# Fitting a minibinder to a metallophosphoesterase

The surface our binder covers is a patchwork of loops, helices and strands, where charged side chains lie among aromatic and aliphatic ones. It belongs to a metallophosphoesterase family protein from Desulfovibrionaceae.

Here is the target: MTPAAPSGDSKGGVPPLAAGGIPSPSSSPPLPPTPPTPPAPPRRIAVLADIHANLQALTAVLADLDALAAGWGRPPRLVALGDMIGYGGDPGAVLDVVQARGMAAILGNHEKGALDPACRKRCFHIQSREALERTCELLSEADRKYLAGLPGHLVLDGCRFTHGMPPDDPLTYFITRDDDELAAAFADFTERVCFVGHSHVLEGACFSGGRLTRLELGDEALSLEAGGRYILCCGSVGQPRDGDNRAKYVIFDPADTTVAVRRVAYDIKAAADRIVARGLPERYAKRLW

And here is our starting minibinder, 63 residues long: MKIKYALEIESEDGNLTNATFILIRTFYDENDEIIKIRKSYYDYDDIFSEHGLLPDILRLIFK

In silico complex, binder last:
Amino acid sequence: MTPAAPSGDSKGGVPPLAAGGIPSPSSSPPLPPTPPTPPAPPRRIAVLADIHANLQALTAVLADLDALAAGWGRPPRLVALGDMIGYGGDPGAVLDVVQARGMAAILGNHEKGALDPACRKRCFHIQSREALERTCELLSEADRKYLAGLPGHLVLDGCRFTHGMPPDDPLTYFITRDDDELAAAFADFTERVCFVGHSHVLEGACFSGGRLTRLELGDEALSLEAGGRYILCCGSVGQPRDGDNRAKYVIFDPADTTVAVRRVAYDIKAAADRIVARGLPERYAKRLW
Amino acid sequence: MKIKYALEIESEDGNLTNATFILIRTFYDENDEIIKIRKSYYDYDDIFSEHGLLPDILRLIFK
Repeated sequence: MTPAAPSGDSKGGVPPLAAGGIPSPSSSPPLPPTPPTPPAPPRRIAVLADIHANLQALTAVLADLDALAAGWGRPPRLVALGDMIGYGGDPGAVLDVVQARGMAAILGNHEKGALDPACRKRCFHIQSREALERTCELLSEADRKYLAGLPGHLVLDGCRFTHGMPPDDPLTYFITRDDDELAAAFADFTERVCFVGHSHVLEGACFSGGRLTRLELGDEALSLEAGGRYILCCGSVGQPRDGDNRAKYVIFDPADTTVAVRRVAYDIKAAADRIVARGLPERYAKRLW
Repeated sequence: MKIKYALEIESEDGNLTNATFILIRTFYDENDEIIKIRKSYYDYDDIFSEHGLLPDILRLIFK
């Protein structure tokens, strides 16, 4: 937002010089300069991981977010944490929504597999490659061009965003790192918080004072401790793997350095029906329940 | 922290490509008492791809 023009406009600040070029003495002191407009407070960040072409889940999440944001005074930044496509029945429509909402987005392993046949062969078993090839058939040329322009990670407002483990690995899962591996990962980035997806579960780690602590992202907001650095798994919008079939996303509030989880019910039957209708494997529809 | 890992496989038809793979993580406190059990649900490709979970899970189980 551009700050408003100073309240004293250019026509009102100084009396005109007298005719003949001789300034009149003034008995009034000059007004002090207008103080600069204070910077706007930092925006909240909504992190939407692993949307997986689930348009119904994405729609429900955005409705939940918009209802919350009505009370915030500023719109949040939105980050799509990779894997916007794959598994789900509406890859093109999801990408349209991501673009229309102006989300910052990164590539996940499903986007990399869709764009690069060599990555597809290395990272996907043959049945999953066939499903991902079906997903590619559902993408327009414009969709593929959009994906090809996306980065593998982002750093925004002092936070890092990676699909897998930092600094920018879309393939390595948080969930199978032991304590030594998690502690070592903090040397790979400098930001206070790294938000990750890929595992489709809610959890994280704090590194503080040379000590690693594992943590849960539960019903209460997580307050980031001073001096602590964090890797946080953001769950999944489109394919939760934690036994709770609601869509999950997180909100980072930089004003009080908290992370809150949102859990949103959506029309699972509609999403599952779309998967089957699109010729994708029925197991992907069954997984949503 | 001490974590034990197990992998359970549920298949209705005996076909591994249709199976659900359940990663079970059991967390213990310093007194070897269970704090929490977490279950995560995966499919065949999450487990068996070249960069999938299986090599890591085996490493963790046999570590």

Nothing here is measured; every structure and every effect on binding is predicted. Each design puts two mutations into the best binder so far, which we call the template.

## 1. Positions 25 and 44

Mutating arginine 25 to threonine and tyrosine 44 to methionine yields a binder predicted to grip less firmly than the template. The arginine, on the second strand, rests against target Ile175 and forms a salt bridge with Glu203; threonine keeps neither contact. Methionine meets target His125 just as tyrosine does. The strand loses more visibly, but either mutation could be responsible, and we keep neither.

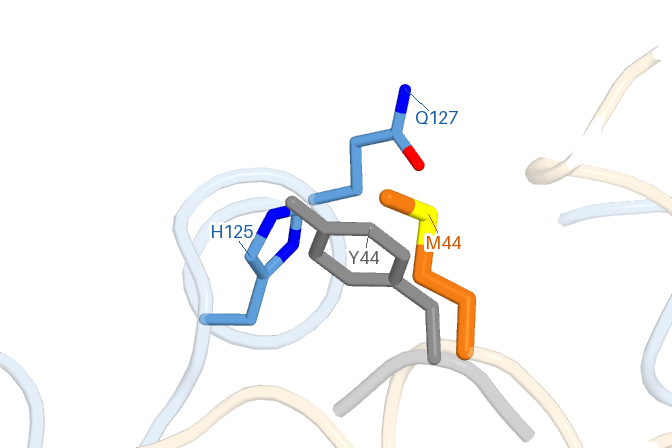
Tyrosine 44 to methionine near target His125 and Gln127, with the old side chain gray, the new one orange and target residues blue. The close-ups each come from a single predicted structure, whose polar contacts are dashed; only those that persist from model to model count as bonds in the text.

## 2. Positions 36 and 50

Changing lysine 36 to asparagine and glutamate 50 to glutamine is likely neutral for binding. On the third strand, a salt bridge to target Glu216 becomes a hydrogen bond. The glutamine, in a loop, stays against target Arg122 and adds Cys123. These modest exchanges may balance, and the template stands.

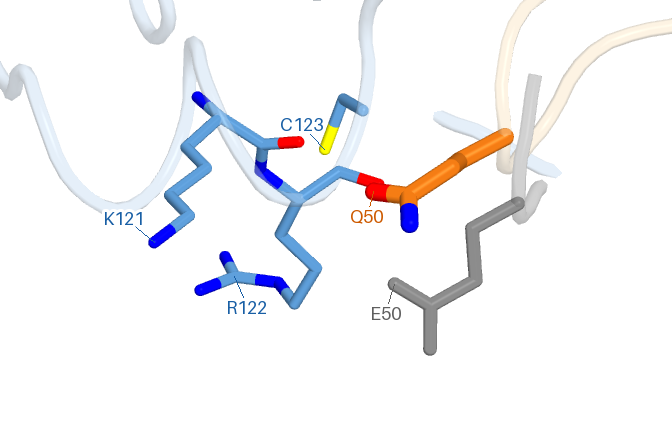
Glutamate 50 to glutamine beside target Lys121, Arg122 and Cys123.

## 3. Positions 41 and 46

We check tyrosine 41 to aspartate with aspartate 46 to leucine in silico, and it looks like a wash. Strand position 41 trades contact with target Asp242 and Gly243 for a salt bridge to Arg287, while its main chain still bonds to that of Arg241. In the first helix, leucine gives up polar bonds to target Tyr87 and Arg241 and leans on Tyr87 and Arg287 instead. Gains seem to offset losses, so we keep the template.

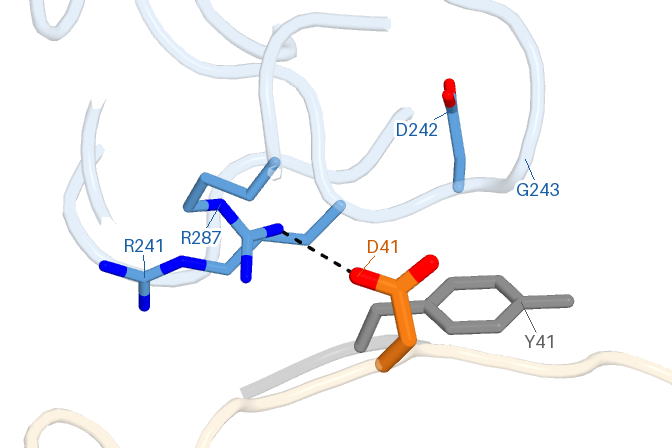
Tyrosine 41 to aspartate among target Arg241, Asp242, Gly243 and Arg287.

## 4. Positions 25 and 63

With arginine 25 to tyrosine and lysine 63 to tyrosine, the binder's predicted hold loosens. The ring at 25 still reaches target Ile175, but the terminal tyrosine finds no lasting partner. Salt bridges to target Glu203 and Asp178 disappear together, a plausible cost of facing acids with neutral rings. Both mutations are dropped.

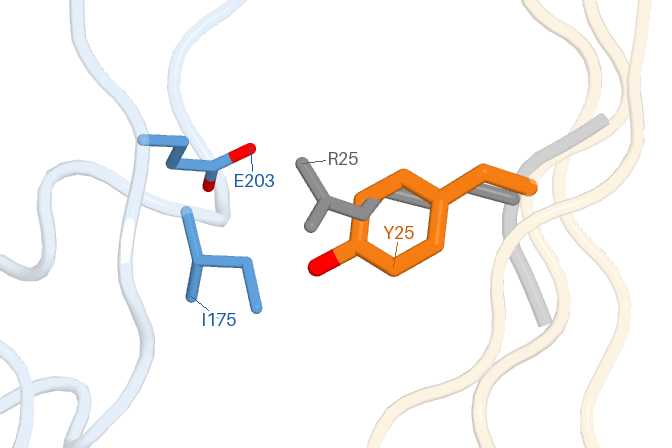
Arginine 25 to tyrosine beside target Ile175 and Glu203.

## 5. Positions 43 and 53

Mutating aspartate 43 to serine and leucine 53 to serine gives a weaker modelled grip. Loop position 43 only grazes the target either way. The leucine, in the second helix, covers target Tyr173, Ile175 and Thr176, whereas serine offers just a hydrogen bond to Tyr173. Lost nonpolar contact is the likelier explanation, and the template stays.

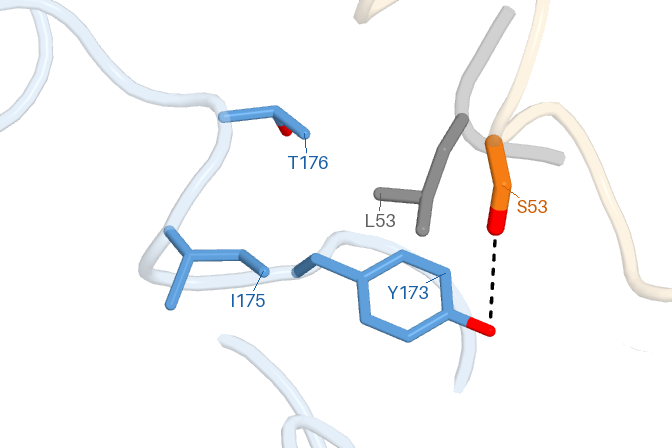
Leucine 53 to serine opposite target Tyr173, Ile175 and Thr176.

## 6. Positions 23 and 59

Changing leucine 23 to alanine and arginine 59 to histidine is expected to harm binding. Alanine, on the second strand, falls short of target Ile175, which leucine touches. In the second helix, histidine loses arginine's salt bridges to target Asp178 and Glu181 and its bond to the Thr176 backbone. Either loss could matter, and we carry neither mutation forward.

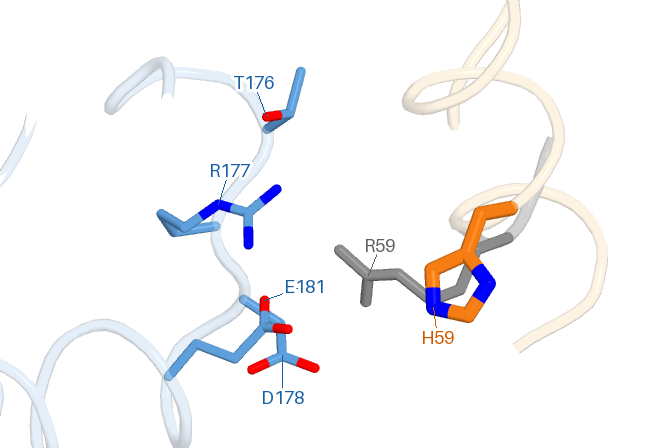
Arginine 59 to histidine near target Thr176, Arg177, Asp178 and Glu181.

## 7. Positions 40 and 42

We model serine 40 to threonine with tyrosine 42 to lysine, and it looks like a large downgrade. Both sit on the third strand. Threonine settles against target Ile175 and Val201, which serine only brushes. The tyrosine lies against target Ile175 and Arg241; lysine bonds to the Ser199 backbone but brings positive charge close to Arg241. That repulsion, with the missing ring, probably explains the result. The template stands.

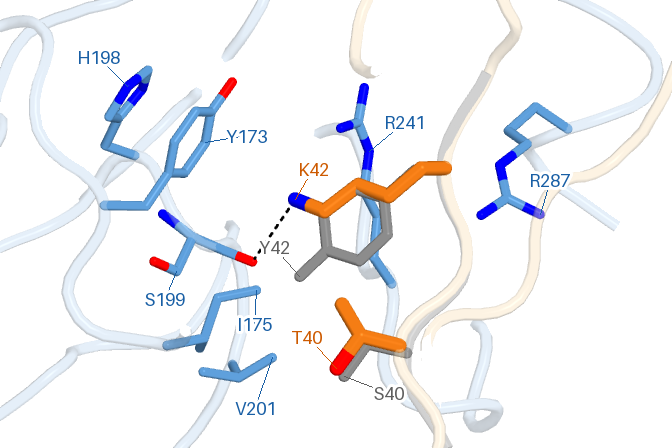
Tyrosine 42 to lysine and serine 40 to threonine near target Ile175, Ser199, Val201 and Arg241.

## 8. Positions 45 and 56

With aspartate 45 to glutamate and aspartate 56 to histidine, the computed hold is essentially unchanged. The longer acid in the first helix keeps target His125 and Ser128, adding a hydrogen bond to Tyr284 and a salt bridge to Arg283. Histidine, in the second helix, still touches target Thr176 but loses the hydrogen bond there and the salt bridge to Arg177. The effects may cancel, and we adopt neither mutation.

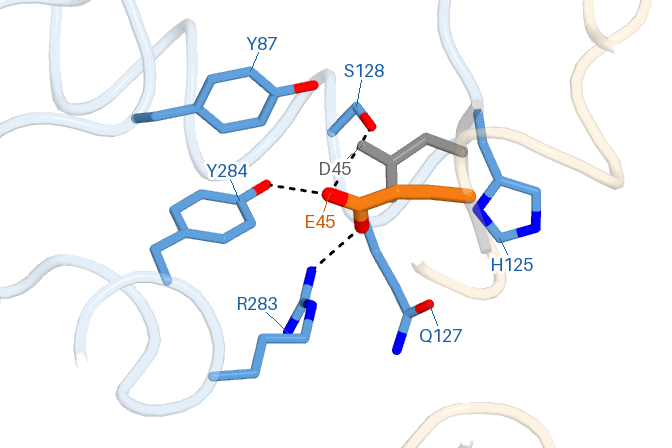
Aspartate 45 to glutamate among target His125, Ser128, Arg283 and Tyr284.

## 9. Positions 25 and 45

Mutating arginine 25 to glutamate and aspartate 45 to tyrosine yields a binder predicted to grip about as firmly. Glutamate loses target Ile175 and faces Glu203 with like charge. Tyrosine leaves target Ser128, spreads across His125, Gln127 and Arg283, and hydrogen-bonds to Gln127. Perhaps the ring compensates, or binder Arg25 matters less than its contacts suggest. We stay with the template.

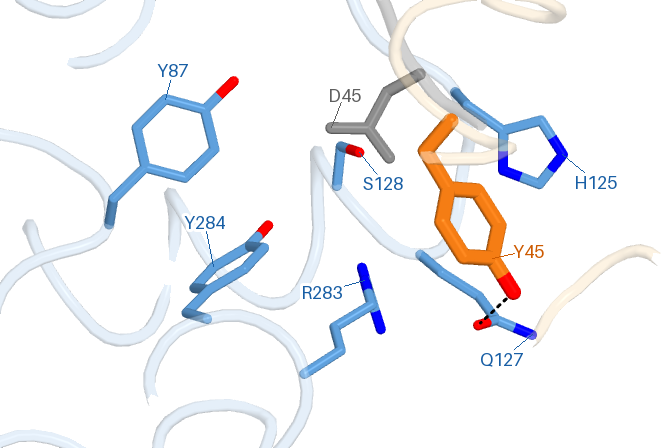
Aspartate 45 to tyrosine near target His125, Gln127, Ser128 and Arg283.

## 10. Positions 17 and 49

Changing threonine 17 to isoleucine and serine 49 to aspartate is predicted to benefit binding. Both lie in loops. Isoleucine keeps contact with target Gln127 and extends to Arg283. Where serine hardly engages, aspartate nestles against target Phe124 and hydrogen-bonds to Ser128 and the His125 backbone. A carboxylate is a good hydrogen-bond acceptor and may anchor this loop, though either mutation could contribute. This design becomes the template.

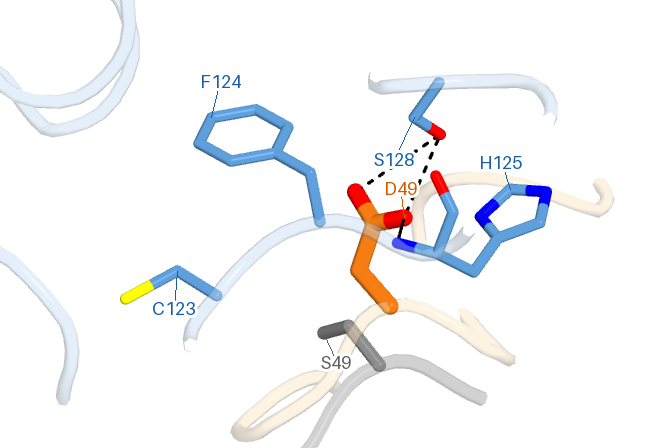
Serine 49 to aspartate beside target Cys123, Phe124, His125 and Ser128.

## 11. Positions 43 and 50

We check aspartate 43 to serine with glutamate 50 to asparagine in silico, and it looks like an upgrade. Serine turns a simple contact with target Arg287 into a hydrogen bond. Asparagine preserves the main-chain pairing with target Cys123 and adds a bond to the Arg122 backbone, which may suit its shorter amide. Seeing the same serine here suggests that design 5 suffers mainly at position 53. Both mutations join the template.

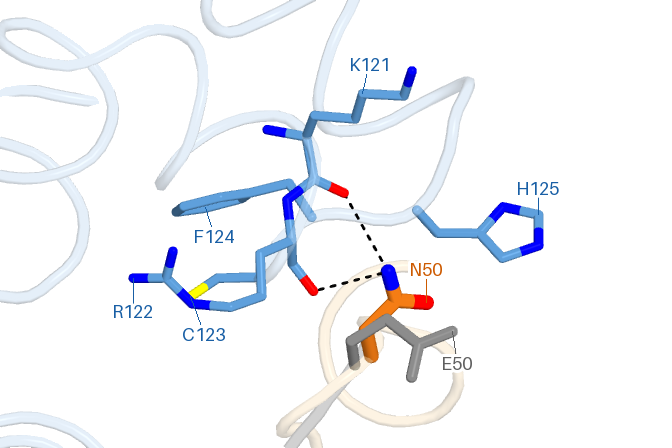
Glutamate 50 to asparagine along target Lys121 through His125.

## 12. Positions 40 and 42

With serine 40 to threonine and tyrosine 42 to phenylalanine, the modelled hold tightens. Threonine makes fuller contact with target Ile175, while the ring leaves Ile175 and stays against Arg241. Elsewhere, binder His51 gains a hydrogen bond to target Asn109 and contact with Phe124. Design 7 shares this threonine, so the contrast suggests that an uncharged ring suits position 42 far better than lysine, although the templates differ. We keep both mutations.

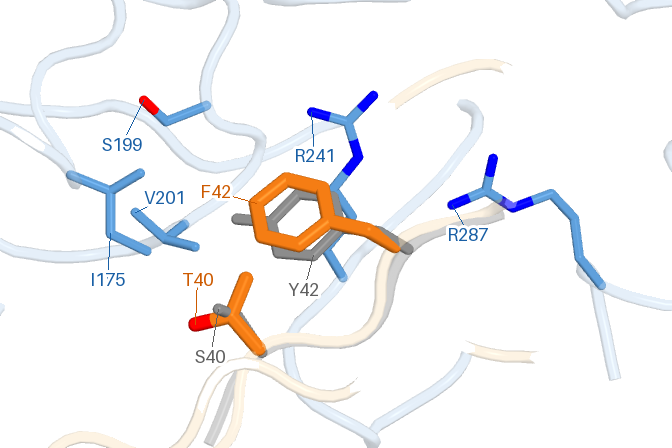
Tyrosine 42 to phenylalanine and serine 40 to threonine near target Ile175, Val201 and Arg241.

## 13. Positions 17 and 45

Mutating isoleucine 17 to glutamate and aspartate 45 to phenylalanine yields a binder expected to grip far less firmly. Glutamate swaps packing against target Gln127 and Arg283 for a hydrogen bond to Gln127. Phenylalanine touches those same residues but forfeits what aspartate has in this template: a salt bridge to target Arg283 and a hydrogen bond to Tyr284. Since design 9 tolerates a ring at 45, the damage may come from position 17, the combination or the changed surroundings. We discard both mutations.

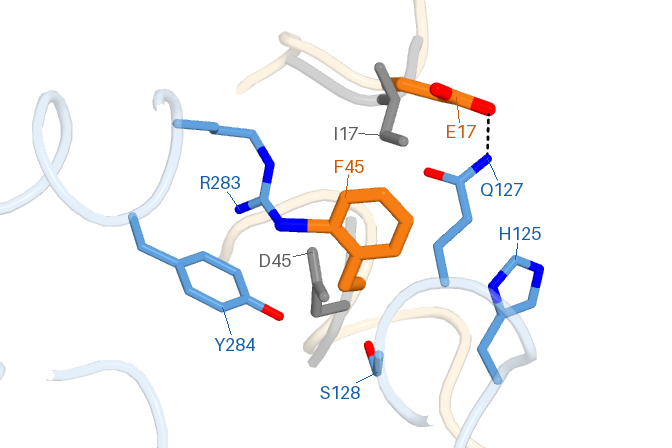
Aspartate 45 to phenylalanine and isoleucine 17 to glutamate near target Gln127, Arg283 and Tyr284.

## 14. Positions 45 and 57

Changing aspartate 45 to glutamate and isoleucine 57 to tyrosine is predicted to be detrimental. Glutamate retains the bonds to target Arg283 and Tyr284 and adds contact with Ser128. In the second helix, isoleucine skims target Thr176, and tyrosine has no steady partner. These local contacts do not explain the decline, though farther away binder Arg38 loses its bond to the backbone of target Leu202. The template stays.

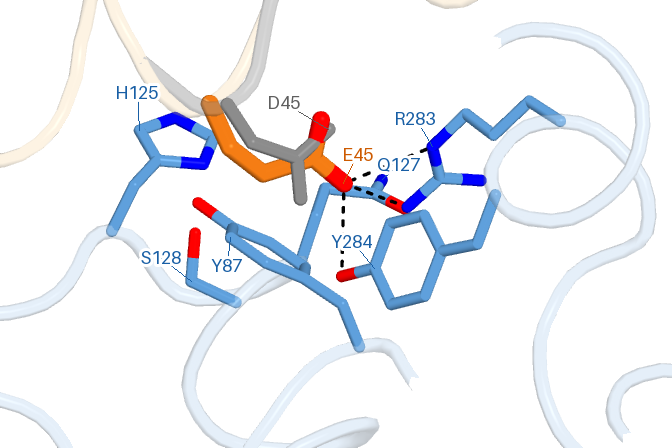
Aspartate 45 to glutamate beside target Ser128, Arg283 and Tyr284.

## What this target wants

Design 12 is the best overall, with a confidently modelled interface and far better predicted binding than the start: MKIKYALEIESEDGNLINATFILIRTFYDENDEIIKIRKTYFSYDDIFDNHGLLPDILRLIFK

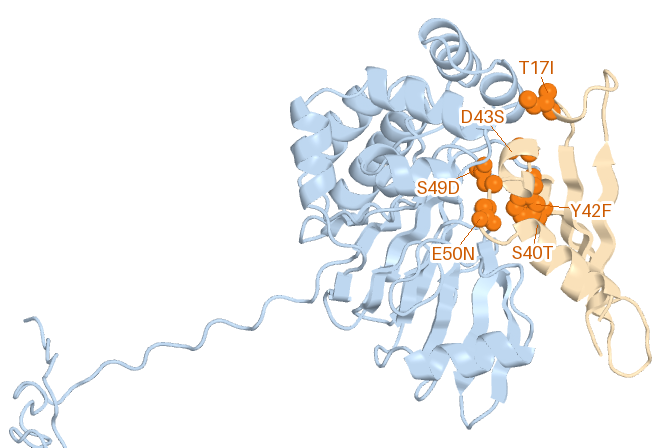
The final complex, with the target pale blue, the binder pale orange and side chains that differ from the start as orange spheres.

Because mutations come in pairs, our reading of single positions is inference. The predictions favor a strand whose backbone at position 41 pairs with target Arg241, flanked by binder Thr40 and Phe42, with serine at 43 bonding to target Arg287. They also favor short polar side chains, binder Asp49 and Asn50, along the target backbone from Arg122 to His125, and isoleucine at 17 against target Gln127 and Arg283.

Around target Tyr173 and Ile175, the models prefer leucines at binder positions 53 and 23. Opposite target Asp178 and Glu181, they prefer long basic side chains at 59 and 63. Aspartate serves well at 45, though the evidence there, as for arginine at 25, is mixed.

The predictions argue against shrinking those leucines, stripping positive charge from the binder's tail, combining an acid at 17 with a ring at 45, and placing a positive charge at 42 beside target Arg241.